The target is a bacterial PqqD family protein: MTWQEGIDTLIRLMKGVLTMASQVRIPDSIAVHDLQGELLLLNSATGVSVSLDPMGTRMWLLIQEHHALDKVLDALLHEYDVTEAQCVHDLLSFVARMLEEGFIETGDVETS

The starting binder is a nanobody: EVQLVESGGGLVQAGGSLRLSCVASGITVYVRTIAWYRQPPGNERDWVATIEKHFSIFADSVKGRFTVSRDNAKNTLYLQMNSLEPEDTATYYCWDRNSKIWGQGTLVTVSS

Modelled complex:
């Protein structure tokens, strides 16, 4: 079971309340390699790397295009046959981990 | 009950490759956050990689050399290790984040 400990980690490591209204951006320090349609990301500041599967790749590309998580969600729901609840869970989990590792930054998150 | 069993360890020359397996029971690997750790002789366990539903994360020490994958039909995770170095010599473990269960480990020895 991944829900309790994973959820607590996501909440604790986020710099604010992450919601579908949140905006995010990709820092300049992130290098991207395309490996036959699936992306490999490198955070040059930390050395940590991330390998994305097809849906992970799509989430990343949509974040790059839209910045706003509600727009990313809307695009994913139009492209994939998934429930909204599962898609929200998957997107928020993805974004929270990318925030934790410095691959994504919040753009309009209020300070606190 | 959750059980994880690693296999595939052995002796390999520097520059070589080796694929490790982690066979799971009592969980479904596709929906779990599972990590690979390694313990060099006489040292603490070090994080190597984490596999998530749509992405995998890698430590700086193994970037570009290691990949992870899963075979859902066999409920098995793989760690593909390429360009092996003597410093990669360790006992390798898989670990399920939710249950906090470790495998028994598999020894990898990289000779110069």

The site spans the target's strand residues Leu42 and Gly47 to Leu52, loop residues Thr46 and Asp53, and helical residues Met55, Gly56, Met59, Gln86, Asp90 and Arg97. The nanobody meets it mainly through CDR2, positions 52 to 58. Numbering is sequential along each chain and follows no antibody scheme. Nothing here is measured; all structures and effects on binding are computed. Each round edits the parent, the best binder so far.

Round 1 changes Glu52 to Gly, Ser56 to Thr and Arg97 to Gln. Glu52 forms a salt bridge with the target's Arg97, Ser56 hydrogen-bonds backbone to backbone with target Ser51, and the binder's own Arg97 has no steady contact. The predicted verdict is detrimental. Thr56 keeps the backbone bond, but Gly52 loses the bridge and Gln97 only grazes target Arg97. The missing charge pair is a likely cost.

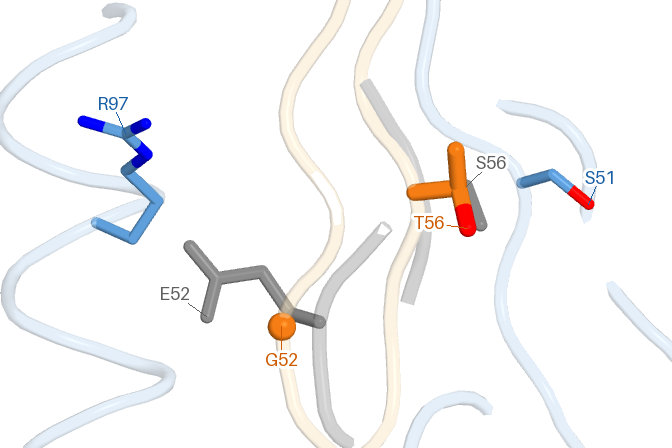
Ser56 to Thr and Glu52 to Gly near target Ser51 and Arg97, with old side chains gray, new ones orange and target residues blue. Each close-up shows one of several predicted models, with close polar atoms joined by dashes; the text counts only contacts that most of the models share.

Round 2 changes His54 to Arg and Asn98 to Phe. His54 hydrogen-bonds to target Asp53 and rests against Met55 and Met59, while Asn98 holds no target contact. In the modelled complex, the variant binds far less favorably than the parent. It has no reliable pose, though a long, charged arginine may suit the methionine patch poorly.

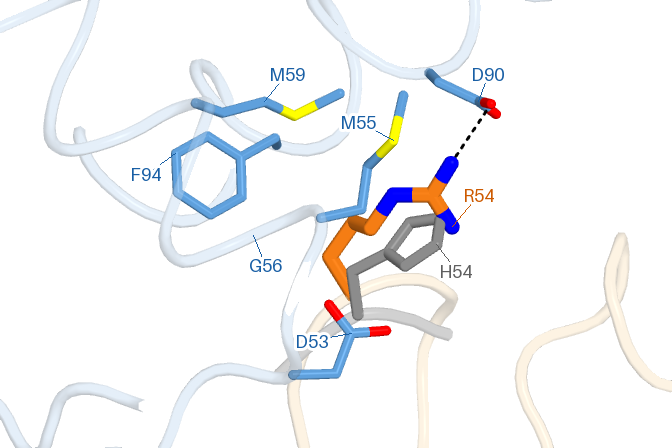
His54 to Arg, with target Asp53, Met55, Met59, Asp90 and Phe94.

Round 3 changes the same His54 to Phe, and Phe58, whose backbone bonds to target Ser49, to Tyr. Predicted affinity improves, and this variant becomes the parent. Both backbone bonds persist. Phe54 gives up histidine's additional hydrogen bond but extends its packing to target Asp90 and Phe94. A fuller nonpolar fit may help, although neither edit is tested alone.

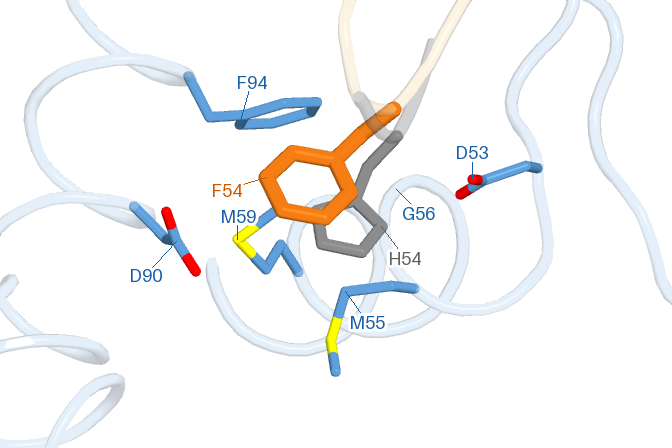
His54 to Phe, with target Asp53, Met55, Met59, Asp90 and Phe94.

Round 4 changes Phe55 to His and Ser56 to Leu. Phe55 lies against target Val50, Leu52, Phe94, Arg97 and Met98, and Ser56 pairs with the Ser51 backbone. The variant is expected to bind much more weakly than the parent. Its placement is uncertain, so contacts cannot show which edit is responsible.

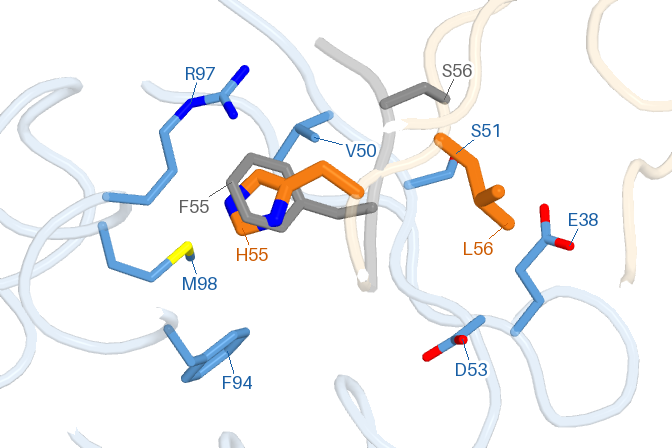
Phe55 to His and Ser56 to Leu, with target Val50, Ser51, Phe94, Arg97 and Met98.

Round 5 changes Tyr58 to Trp and Arg97 to Ile. Tyr58 bonds to the target's Ser49 backbone. In this parent, binder Arg97 bridges to target Glu100 but also sits near the like charge of target Arg97. Versus the parent, predicted binding is worse. Trp58 keeps the bond and adds packing on Ser49, while Ile97 loses touch with the target. Removing the repulsion may not repay the lost bridge.

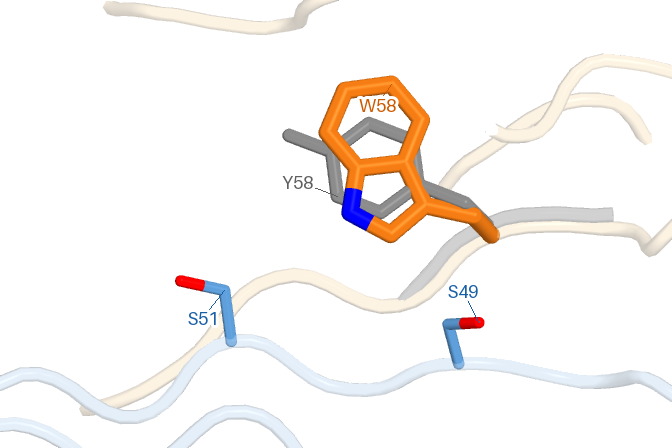
Tyr58 to Trp, with target Ser49 and Ser51.

Round 6 changes Glu52 to Asp, Phe55 to Leu and Arg97 to Lys. The old residues at 52 and 97 bridge to target Arg97 and Glu100 respectively, and Phe55 covers the patch around target Phe94. The computed effect is unfavorable. The shorter Asp52 only brushes target Arg97, Leu55 loses target Val50 and Met98, and Lys97 keeps the repulsion without the bridge. Losing both charge pairs plausibly contributes.

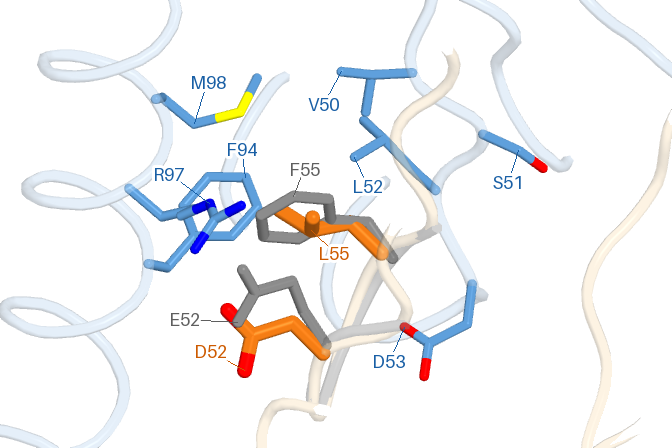
Phe55 to Leu and Glu52 to Asp, with target Val50, Leu52, Phe94, Arg97 and Met98.

Round 7 changes Phe54 to Leu, Ile57 to Val and Tyr58 to Trp. Phe54 spans the target from Asp53 and the methionines to Asp90 and Phe94, Ile57 touches target Val48, Val50 and Glu101, and Tyr58 pairs with target Ser49. Modelled binding is far less favorable than the parent's. Leu54 no longer reaches Asp90 or Phe94, and Val57 loses Val48. Trp58 spreads over more of the target, apparently without compensating.

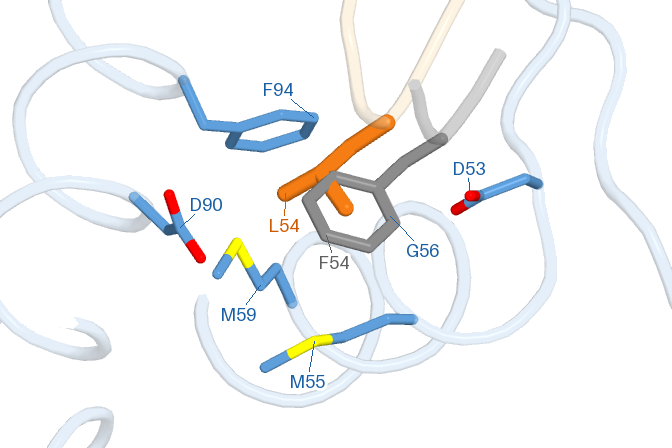
Phe54 to Leu, with target Asp53, Met55, Met59, Asp90 and Phe94.

Round 8 changes Phe54, beside the target's methionines, to Tyr, and Tyr58, paired with target Ser49, to Asp. Predicted affinity falls. Tyr54 gains a hydrogen bond to target Asp90 but loses Phe94, and Asp58 keeps the backbone bond. The new hydroxyl may not repay the cost of shedding its water, or the ring at 58 may be missed.

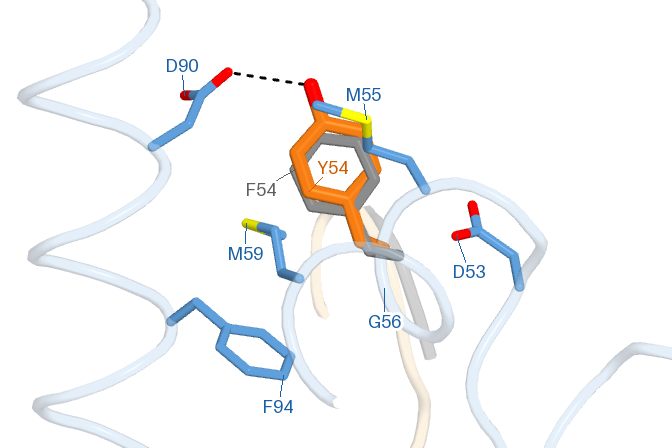
Phe54 to Tyr, with target Asp53, Met55, Met59, Asp90 and Phe94.

Round 9 changes Phe54 to Tyr, Ser56 to Asn and Tyr58 to Val. The old backbones bond to target Asp53, Ser51 and Ser49 respectively. The variant is expected to bind much less strongly than the parent. All three bonds survive, and Tyr54 again trades target Phe94 for a bond to Asp90. These contacts do not explain so large a drop.

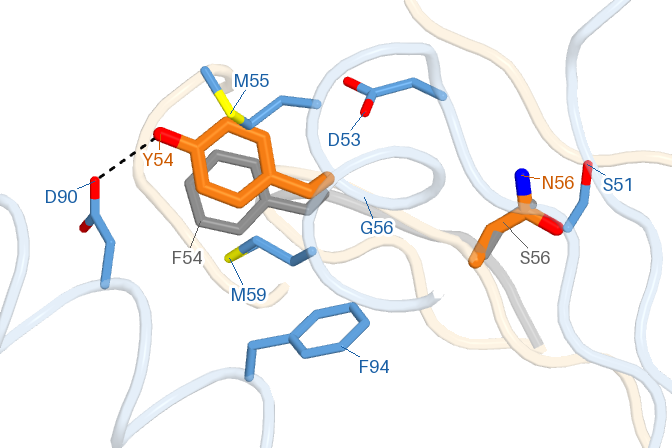
Phe54 to Tyr and Ser56 to Asn, with target Ser51, Asp53, Met55, Met59 and Asp90.

Round 10 changes Phe54 to Trp, Ile57 to Glu and Arg97 to Ile. The old residues contact the target's methionine patch, its Val48, Val50 and Glu101, and its Glu100 respectively. Against the parent, computed binding is far worse. No dependable pose emerges. Tryptophan may be too bulky, and Glu57 would put an acid beside the target's valines and Glu101.

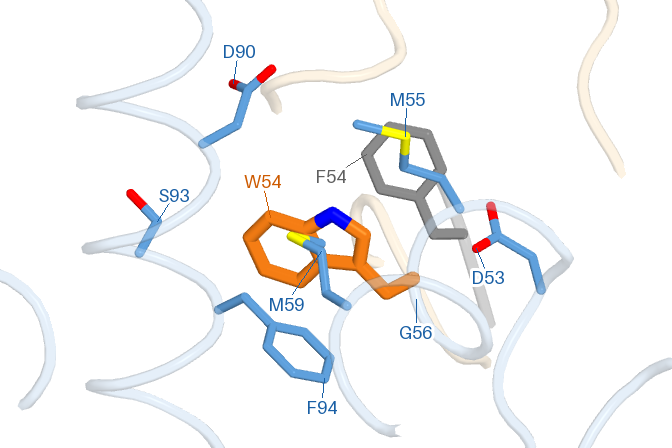
Phe54 to Trp, with target Asp53, Met55, Met59, Asp90 and Phe94.

Round 11 changes Glu52 to Tyr, Phe54 to Asn and Tyr58 to Gln. Glu52 bridges to target Arg97, Phe54 packs against the target's methionines, and Tyr58 pairs with target Ser49. The predicted verdict is strongly detrimental. The model cannot place the variant with confidence, perhaps because a charge pair and the ring at 54 go together.

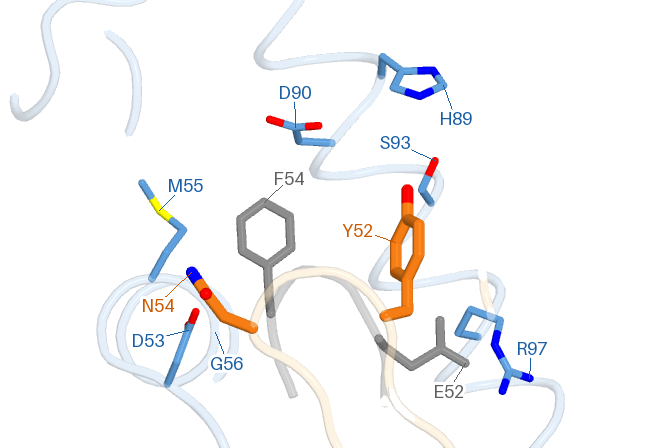
Phe54 to Asn and Glu52 to Tyr, laid onto the parent's pose, with target Asp53, Met55, Asp90 and Arg97.

Round 12 changes Glu52, the partner of target Arg97, to Asn, and Phe55, which lies against target Leu52, Phe94 and Met98, to Ala. In the model, the variant binds far less favorably than the parent. Its pose is unresolved. Asparagine cannot form the salt bridge and alanine offers little surface, but their effects are not separated.

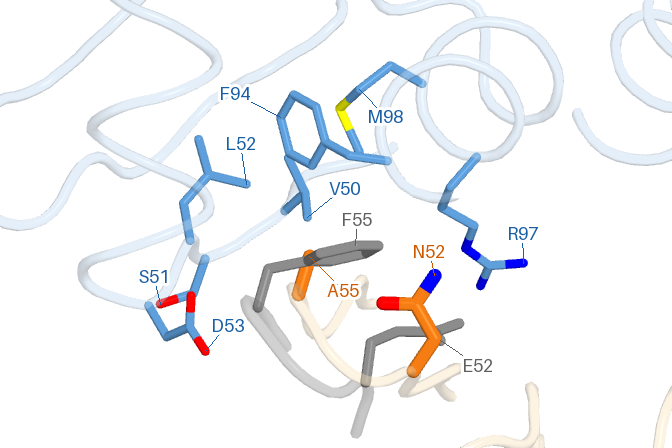
Phe55 to Ala and Glu52 to Asn, with target Val50, Leu52, Phe94, Arg97 and Met98.

Round 13 changes Phe55 to Ala, Ser56 to Lys and Arg97 to Glu. Phe55 covers the same nonpolar patch, Ser56 pairs with target Ser51, and binder Arg97 lies near target Arg97 and Glu100. Predicted affinity rises, and this variant becomes the parent. Ala55 only skims the target strand and Lys56 keeps the backbone bond, while Glu97 joins Glu52 in bridging to target Arg97. Turning repulsion into attraction is a likely reason, though it is not isolated. Since Ala55 is tolerated here, the loss of Glu52 becomes the stronger suspect in round 12.

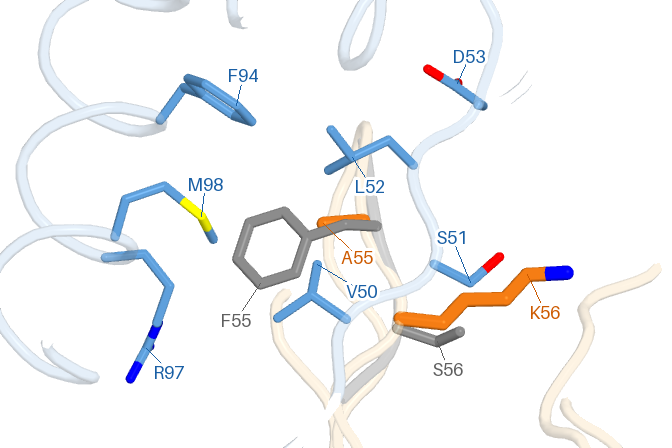
Phe55 to Ala and Ser56 to Lys, with target Val50, Ser51, Leu52, Phe94 and Arg97.

Round 14 changes Phe54 to Tyr, Ala55 to Ser and Asn98 to Trp. Phe54 now touches target Asp53, Met55, Met59 and Asp90, Ala55 skims the target strand, and Asn98 has no steady contact. The variant is expected to bind less strongly than the parent. Tyr54 bonds to Asp90, Ser55 makes only light contact, and Trp98 finds no partner. Hydroxyls near nonpolar surface may be the cost.

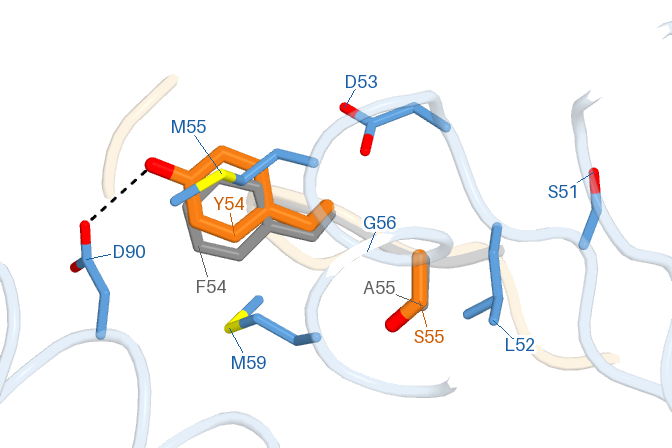
Phe54 to Tyr and Ala55 to Ser, with target Leu52, Asp53, Met55, Met59 and Asp90.

Round 15 changes Phe54 to His, Lys56 to Ser and Lys100 to Asp. Phe54 packs between the target's methionines and Asp90, Lys56 pairs with target Ser51, and Lys100 has no lasting contact. Predicted binding is about equal to that of the parent, which stays. His54 loses Asp90 but regains its extra hydrogen bond to target Asp53, possibly an even trade. Ser56 keeps the backbone bond, and Asp100 stays clear of the target.

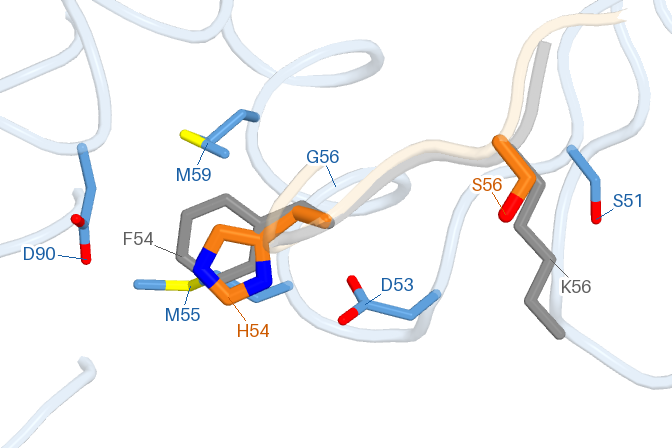
Phe54 to His and Lys56 to Ser, with target Ser51, Asp53, Met55, Met59 and Asp90.

Round 16 changes Lys53 to Arg, Phe54 to Trp and Tyr58 to Val. Lys53 bridges to target Asp90, Phe54 packs against that same residue, and Tyr58 pairs with target Ser49. The computed effect is strongly unfavorable. No trustworthy pose results, though two bulkier side chains could crowd Asp90.

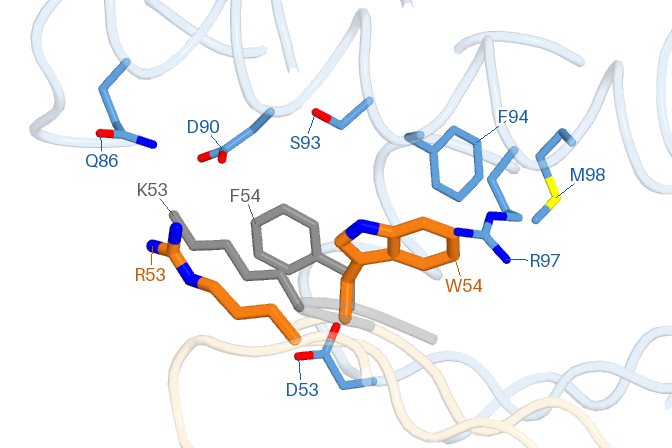
Phe54 to Trp and Lys53 to Arg, with target Asp53, Asp90, Phe94 and Arg97.

The best design overall comes from round 13 and is predicted to bind better than the start, with a confidently modelled interface. It carries His54 to Phe, Phe55 to Ala, Ser56 to Lys, Phe58 to Tyr and Arg97 to Glu.

Its sequence is: EVQLVESGGGLVQAGGSLRLSCVASGITVYVRTIAWYRQPPGNERDWVATIEKFAKIYADSVKGRFTVSRDNAKNTLYLQMNSLEPEDTATYYCWDENSKIWGQGTLVTVSS

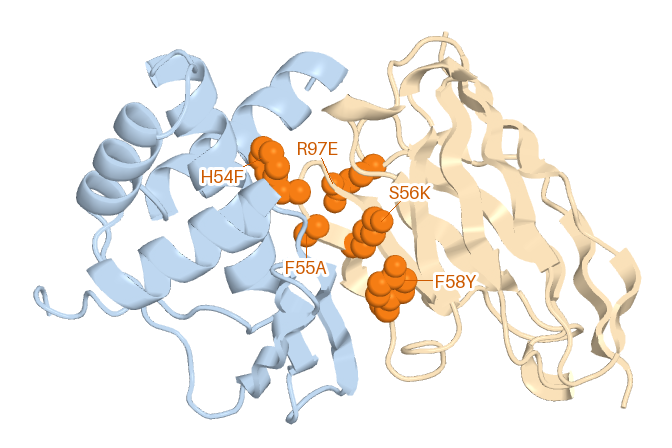
The whole final complex, with the target pale blue, the binder pale orange and side chains that differ from the start as orange spheres.

The predictions favor a CDR2 that runs along the target's strand, with backbone bonds from binder positions 54, 56 and 58 to target Asp53, Ser51 and Ser49. They favor complementary charges too: Glu52 and Glu97 facing target Arg97, and Lys53 facing target Asp90. Position 54 suits a compact ring, Phe or His, against the target's methionines, and Ile57 suits target Val50. Position 58 does best with Tyr, 56 accepts Lys or Ser, and 55 can be as small as Ala when both glutamates are present.

Because edits always come in groups, the cautions are tentative. The predictions argue against shortening or neutralizing Glu52, placing Tyr, Trp, Arg, Leu or Asn at 54, shrinking or charging Ile57, and removing the ring at 58.